Mutations in an antibody Fv against a clostridial resolvase domain protein

The target is a resolvase domain protein from Clostridia: MVQQKRAWLYCRIDAPEDKQGSLKGQEKELIDYAEQMGFEIIGISRDIGSGLNFKRNGIAEVSAAAAMGRMDALLITNISRIGRDTGKTIRFITMLYKMGIRIYSPAEGEIAALANEHNPFNKVQG

Starting Fv (each chain numbered sequentially, with heavy-chain residues marked HC, light-chain residues LC and target residues unprefixed): VH: QITLKESGPTLVKPTQTLTLTCTVSGFSVSHAFMHWIRQPPGKALEWLGVIYHHGNTDYNAAFMSRLTITKDNSKNQVVLTMNNMDPVDTATYYCARWELFAFNLDYWGQGTLVTVSS VL: DIQMTQSPSSLSASVGDRVTITCKASQDIDDFVAWYQQKPGKAPKLLIYDADTRHTGVPDRFSGSGYGTDFTFTISSLQPEDIATYFCQQGDVDTITFGQGTKLEIK

Predicted starting complex, target first:
Amino acid sequence: MVQQKRAWLYCRIDAPEDKQGSLKGQEKELIDYAEQMGFEIIGISRDIGSGLNFKRNGIAEVSAAAAMGRMDALLITNISRIGRDTGKTIRFITMLYKMGIRIYSPAEGEIAALANEHNPFNKVQG
Amino acid sequence: QITLKESGPTLVKPTQTLTLTCTVSGFSVSHAFMHWIRQPPGKALEWLGVIYHHGNTDYNAAFMSRLTITKDNSKNQVVLTMNNMDPVDTATYYCARWELFAFNLDYWGQGTLVTVSS
Amino acid sequence: DIQMTQSPSSLSASVGDRVTITCKASQDIDDFVAWYQQKPGKAPKLLIYDADTRHTGVPDRFSGSGYGTDFTFTISSLQPEDIATYFCQQGDVDTITFGQGTKLEIK
């Protein structure tokens, strides 16, 4: 039985890239990570804009692909790429988790413990 | 064309078990989160519970002791079972689809009125 | 347990009037509010989500605003077909609660 993990990559920066493309840097880092970890890249979505709301074209592409069952994992360089509004970011991530989609970053690995991230009891007692 | 339709008994006696079926067309319940909501006559809507795409459930704490939501993906149906019915449970019962990342209920069934009386 | 207190409970207005309905949340819910229209004998129909975003196909005369605890739903120019009960909703997928509803009638 062979099942490939299908990954979607998401990149975001707050302002348009100037001469040094940090958006391209995120993309390369995630492509390299996907290859290293054996993910099949199904799609890549990008946004230039504020992370304070979720009305961005790239996040809408991620949402649509997730709703259609096209991914098993979402790859991001860090959680702030998804959003900077804590409540909206947690709700988006929680929905992905409830759909069975796991979130990975190269620096942190699987971001599976978001409920634990905001649970002081788990963080204090280990 | 998305449609949701609730079916089941319209009259139930106190202490009996209510079973309602939501039949869905136009999308697959295997990829959706499906909700049951009720509306007592002249009163506000009350959320009862949700069944996730993979079959896990969450229930309103006020009803969880007597409420079970199940589904049959092959028939594209979601089933509500509520034990120990009481006259205060008289309501129109709706099934609805959760719009995943928009945090709302985008499609509702027409509703079915269930009367609980002795 | 988050309560949504909606006002007024009923409202009578003339065609062309501006109509305003409010919901107050018992605690801060950011902008996670939806507004529904329910015509007599019919299922609810989604109009507004995320407090201010119109659902696809909803006429421009319907709008919403608010953040935190105080939310407003507005019909800018009332039409005869807008006779309905309107209600707000908050919650995550597992914590949904609804306002009591506002019955809107045309004079």

All structures and mutational effects described here come from computation, and none has been measured in an experiment.

1. The predicted binding call for LC F32L against the target is no change. In CDR-L1, the phenylalanine lies against target residues G87, K88 and R91, whereas the smaller leucine reaches only R91. HC Y52 also stops resting against K98. The ring's wider coverage appears dispensable in this setting, and the starting Fv remains the working design.

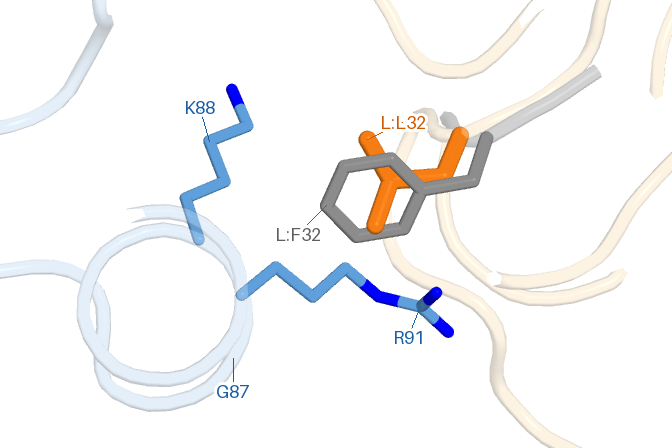
LC F32L beside target G87, K88 and R91, with the old side chain in gray, the new one in orange and target residues in blue. Throughout, dashed lines are the polar contacts of just the one model drawn; some don't hold up in repeat predictions, and the text doesn't count them.

2. Engineered into the working design, the HC F101R mutation is predicted to loosen binding. This CDR-H3 phenylalanine sits in a largely nonpolar patch formed by the target's helical residues S63, A66, F92, M95, L96 and M99. The arginine variant cannot be placed reliably, so its contacts are unknown. A plausible cause of the loss is the cost of burying a charge among hydrophobic side chains. The mutation is dropped.

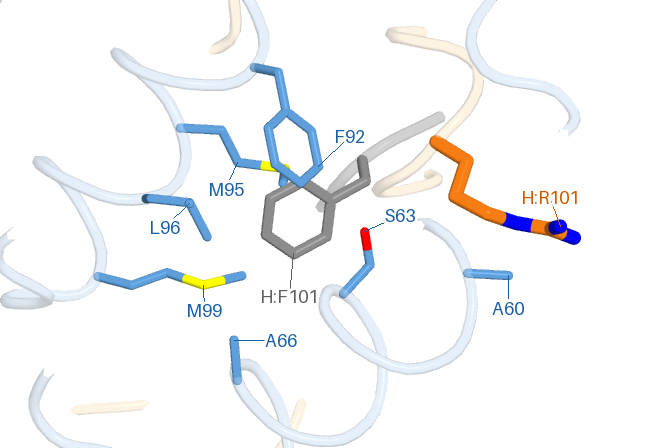
HC F101R with target S63, A66, F92, M95, L96 and M99.

3. Our model suggests that HC F101S together with LC F32H does not appreciably affect recognition of the target. Serine trades the broad hydrophobic contact of HC F101 for a hydrogen bond to S63, while LC H32 still covers G87, K88 and R91. The Fv shifts, bringing HC H31 against M68, HC H53 against A67 and HC H54 against M99, but breaking CDR-H2 hydrogen bonds to K98 and the M99 backbone. These gains and losses may cancel. Neither mutation is kept.

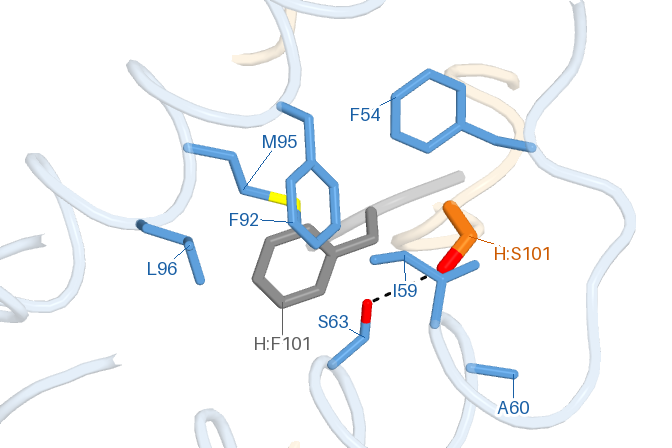
HC F101S with target F54, I59, A60, S63 and F92.

4. For HC F103L, the computed binding call is no change. The CDR-H3 leucine retains the phenylalanine's contact with R91 but exchanges M95 for F121. In the altered pose, LC F32 and LC D92 also meet F121, and LC D50 forms a salt bridge with R91. Meanwhile, HC Y52 leaves K98 and HC L100 leaves M95. Contact seems to be redistributed with no net benefit, and the working design stands.

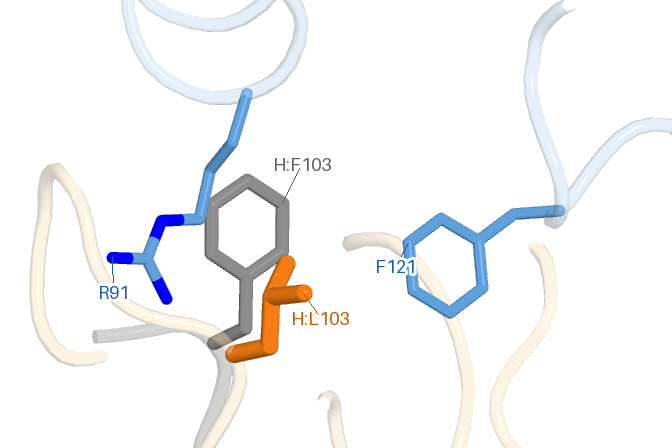
HC F103L near target R91 and F121, with the earlier binder superimposed on the new pose.

5. Introduced together, HC H31I and LC D52Q are expected to preserve binding. At HC position 31, in CDR-H1, histidine and isoleucine both merely graze A67. In CDR-L2, the neutral glutamine gives up the aspartate's salt bridge with K55, and the hydrogen bond from LC T53 to that lysine goes too. This suggests that the K55 contacts contribute little, although neither mutation is tested alone. The candidate is not carried forward.

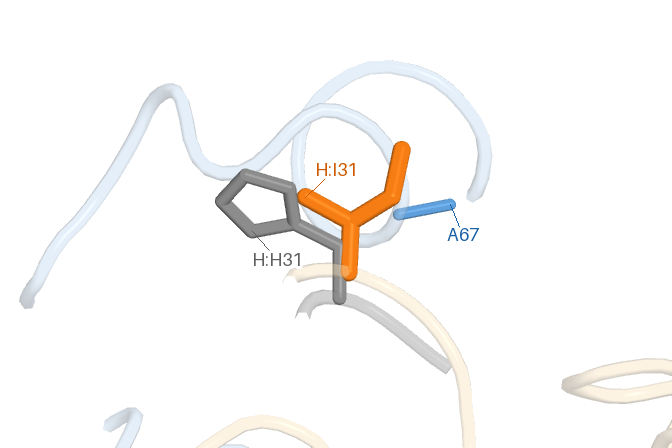
HC H31I beside target A67.

6. Our model suggests that HC H54N combined with HC F101L enhances recognition of the target. As the pose shifts, the leucine keeps S63 and F92 but exchanges A66, M95, L96 and M99 for F54, I59 and A60. In CDR-H2, HC N54 lacks the histidine's hydrogen bond to the K98 backbone and only brushes K98 and M99. Elsewhere, HC H31 gains contact with M68, HC H53 with A67 and LC D94 with K98, while the losses include the hydrogen bond from HC Y52 to K98. A branched aliphatic side chain may suit the nonpolar surface around F54 and I59, but the credit cannot be assigned to either mutation alone. This candidate becomes the working design.

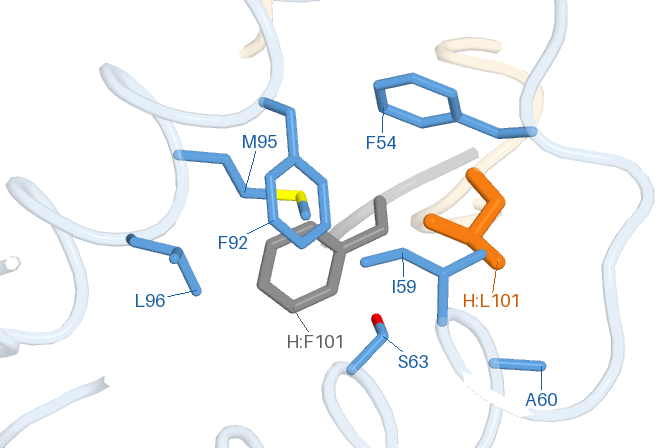
HC F101L with target F54, I59, A60, S63, F92 and M95.

7. The predicted binding call for HC H53Y is a loss. The CDR-H2 histidine rests against A67 and M99, whereas tyrosine lies against G69 and M99 and hydrogen-bonds to the M99 backbone. Alongside that new bond, HC L100 loses M99, HC L101 loses F54, and the salt bridge between LC D92 and R91 breaks. The larger ring may keep the rest of the Fv from seating well. The working design retains histidine.

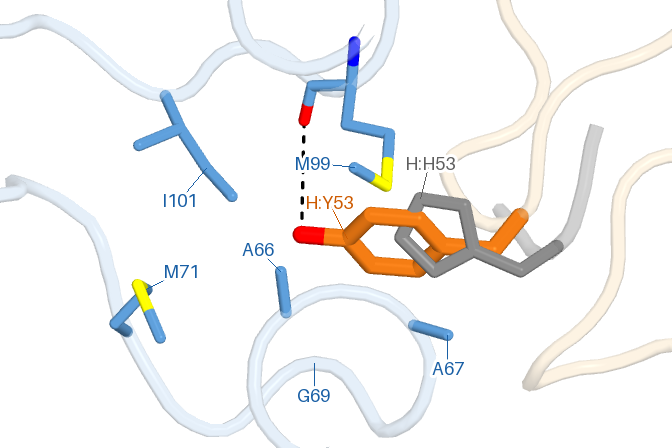
HC H53Y with target A66, A67, G69 and M99.

8. Engineered into the working design, which now carries HC H54N and HC F101L, the LC F32L mutation is predicted to tighten binding. Leucine keeps K88 and R91 and gives up G87, so the contacts alone do not explain the gain. The same mutation is neutral in candidate 1, where it reaches only R91. Its value therefore appears to depend on the pose that accompanies the heavy-chain mutations. LC F32L joins the working design.

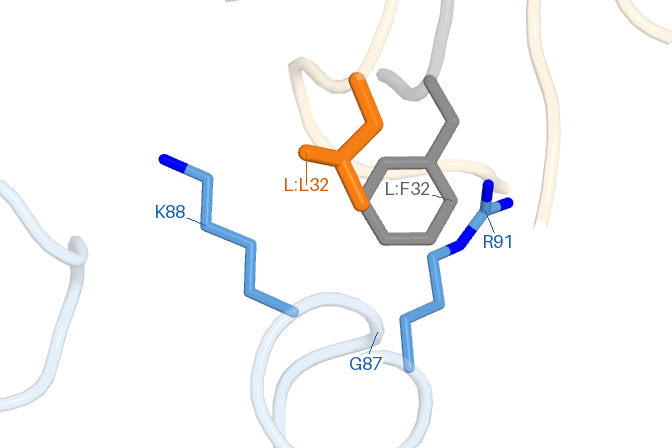
LC F32L with target G87, K88 and R91.

9. Our model suggests that LC D92Y hinders recognition of the target. The CDR-L3 aspartate lies against R91 and forms a salt bridge with it, while the uncharged tyrosine contacts G87 instead. LC D94 picks up a salt bridge with R91, and HC L100 loses M99. The substitute pairing apparently fails to compensate, which points to a preference for an acid at LC position 92. The mutation is discarded.

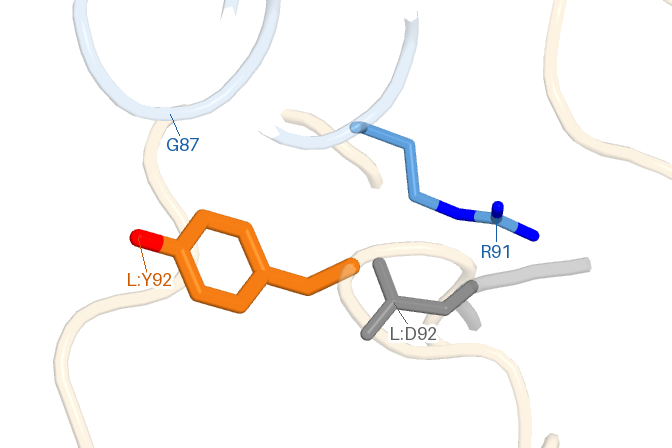
LC D92Y near target G87 and R91, with the earlier binder superimposed on the new pose.

10. For HC Y52W, the computed binding call is a large loss. The CDR-H2 tyrosine lies along K98, and tryptophan keeps that contact while adding M99. However, the salt bridge from HC D58 to K98 disappears, and both HC L101 and HC F103 part from F54. The bulkier indole probably disturbs interactions worth more than the one it adds. The working design is unchanged.

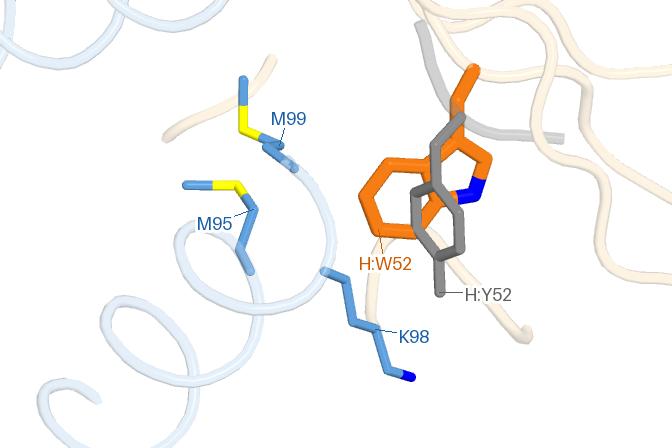
HC Y52W with target M95, K98 and M99.

11. Built into the working design together, HC F33V and LC L32Y are predicted to loosen binding. In CDR-H1, HC F33 contacts M95 and M99, but the short valine makes no stable contact with the target. LC Y32 meets K88 and R91, as leucine does. CDR-H2 gains hydrogen bonds to the A66 and M99 backbone, while HC L101 loses I59 and LC T53 loses its bond to K55. Withdrawal from the methionines is a likely cause, though the tyrosine may contribute. Neither mutation is retained.

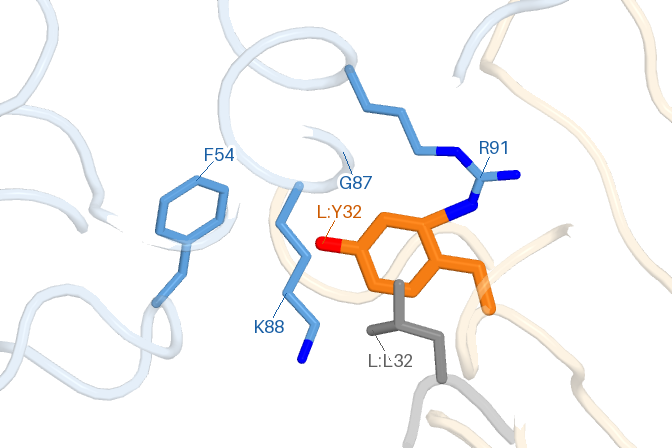
LC L32Y with target F54, G87, K88 and R91.

12. Our model suggests that HC Y52F paired with HC W98N strongly hinders recognition of the target. HC F52 keeps K98 and adds M95. In CDR-H3, HC W98 has only a glancing contact with M95, and asparagine has no lasting contact at all. The pose shifts so that HC N54 bonds to the K98 and M99 backbone, but HC L100 loses M95 and M99, and HC L101 loses F54. The tryptophan may support the shape of CDR-H3, although its removal cannot be separated from that of the tyrosine hydroxyl. The candidate is set aside.

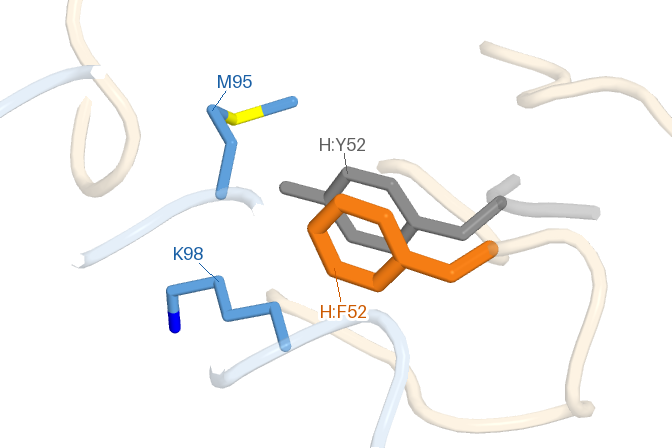
HC Y52F beside target M95 and K98.

13. The predicted binding call for HC H53N is a large gain. In the working design, the histidine contacts only M99. Asparagine keeps M99, adds A67 and hydrogen-bonds to the backbone of A66 and A67. Its neighbor HC N54 also settles against M99 and bonds to the backbone of K98 and M99. HC L100 loses M99, and LC D92 sits less snugly against R91 while keeping its salt bridge. In contrast to the tyrosine of candidate 7, the compact amide seems to let CDR-H2 approach the exposed backbone where two target helices end. The mutation enters the working design.

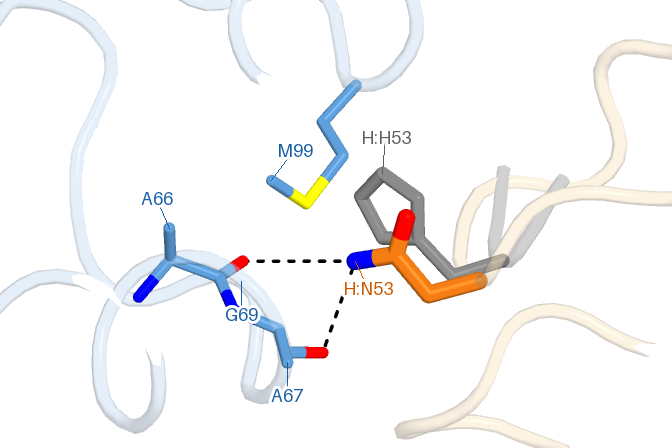
HC H53N with target A66, A67, G69 and M99.

14. Engineered into the working design, the HC F33I mutation is expected to preserve binding. Isoleucine contacts M95 and M99 as phenylalanine does, unlike the valine of candidate 11. LC D92 regains close contact with R91, while HC W98 and HC F103 lose M95 and LC D30 draws away from D85. Sufficient hydrophobic reach appears to matter more here than an aromatic ring. The working design keeps phenylalanine.

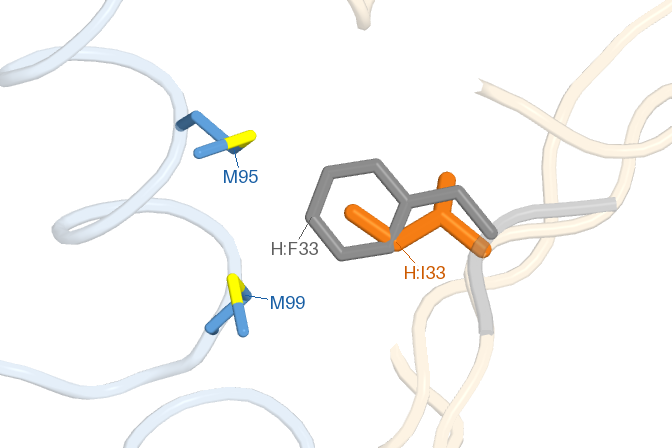
HC F33I beside target M95 and M99.

The best design overall is candidate 13, which carries HC H53N, HC H54N, HC F101L and LC F32L and is predicted to bind far better than the starting Fv.

Final sequence: VH: QITLKESGPTLVKPTQTLTLTCTVSGFSVSHAFMHWIRQPPGKALEWLGVIYNNGNTDYNAAFMSRLTITKDNSKNQVVLTMNNMDPVDTATYYCARWELLAFNLDYWGQGTLVTVSS VL: DIQMTQSPSSLSASVGDRVTITCKASQDIDDLVAWYQQKPGKAPKLLIYDADTRHTGVPDRFSGSGYGTDFTFTISSLQPEDIATYFCQQGDVDTITFGQGTKLEIK

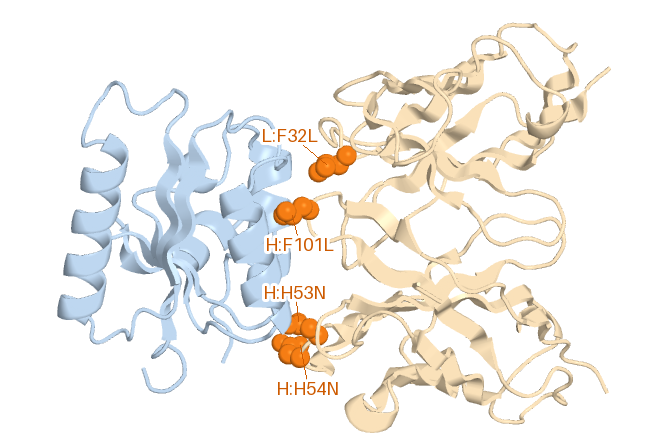
The final complex, with the target in pale blue, the binder in pale orange and side chains that differ from the start as orange spheres.

Against this target, the predictions favor a hydrophobic center bordered by backbone hydrogen bonds and acidic side chains. In the center, HC L101 meets F54, I59, A60 and F92, while HC F33, HC W98, HC L100 and HC F103 gather around M95. Isoleucine serves about as well as phenylalanine at HC position 33. In CDR-H2, small amides at HC positions 53 and 54 engage the backbone of A66, A67, K98 and M99, with the clearest evidence for HC N53. HC Y52 lies along K98, and the acids HC D58 and LC D92 pair with K98 and R91, respectively. Leucine is favored at LC position 32 once HC N54 and HC L101 are present, and a salt bridge to K55 appears optional.

The predictions disfavor arginine at HC position 101, larger rings at HC positions 52 and 53, and tyrosine in place of the acid at LC position 92. Valine at HC position 33 and asparagine at HC position 98 are also suspect, although each is seen only alongside another mutation.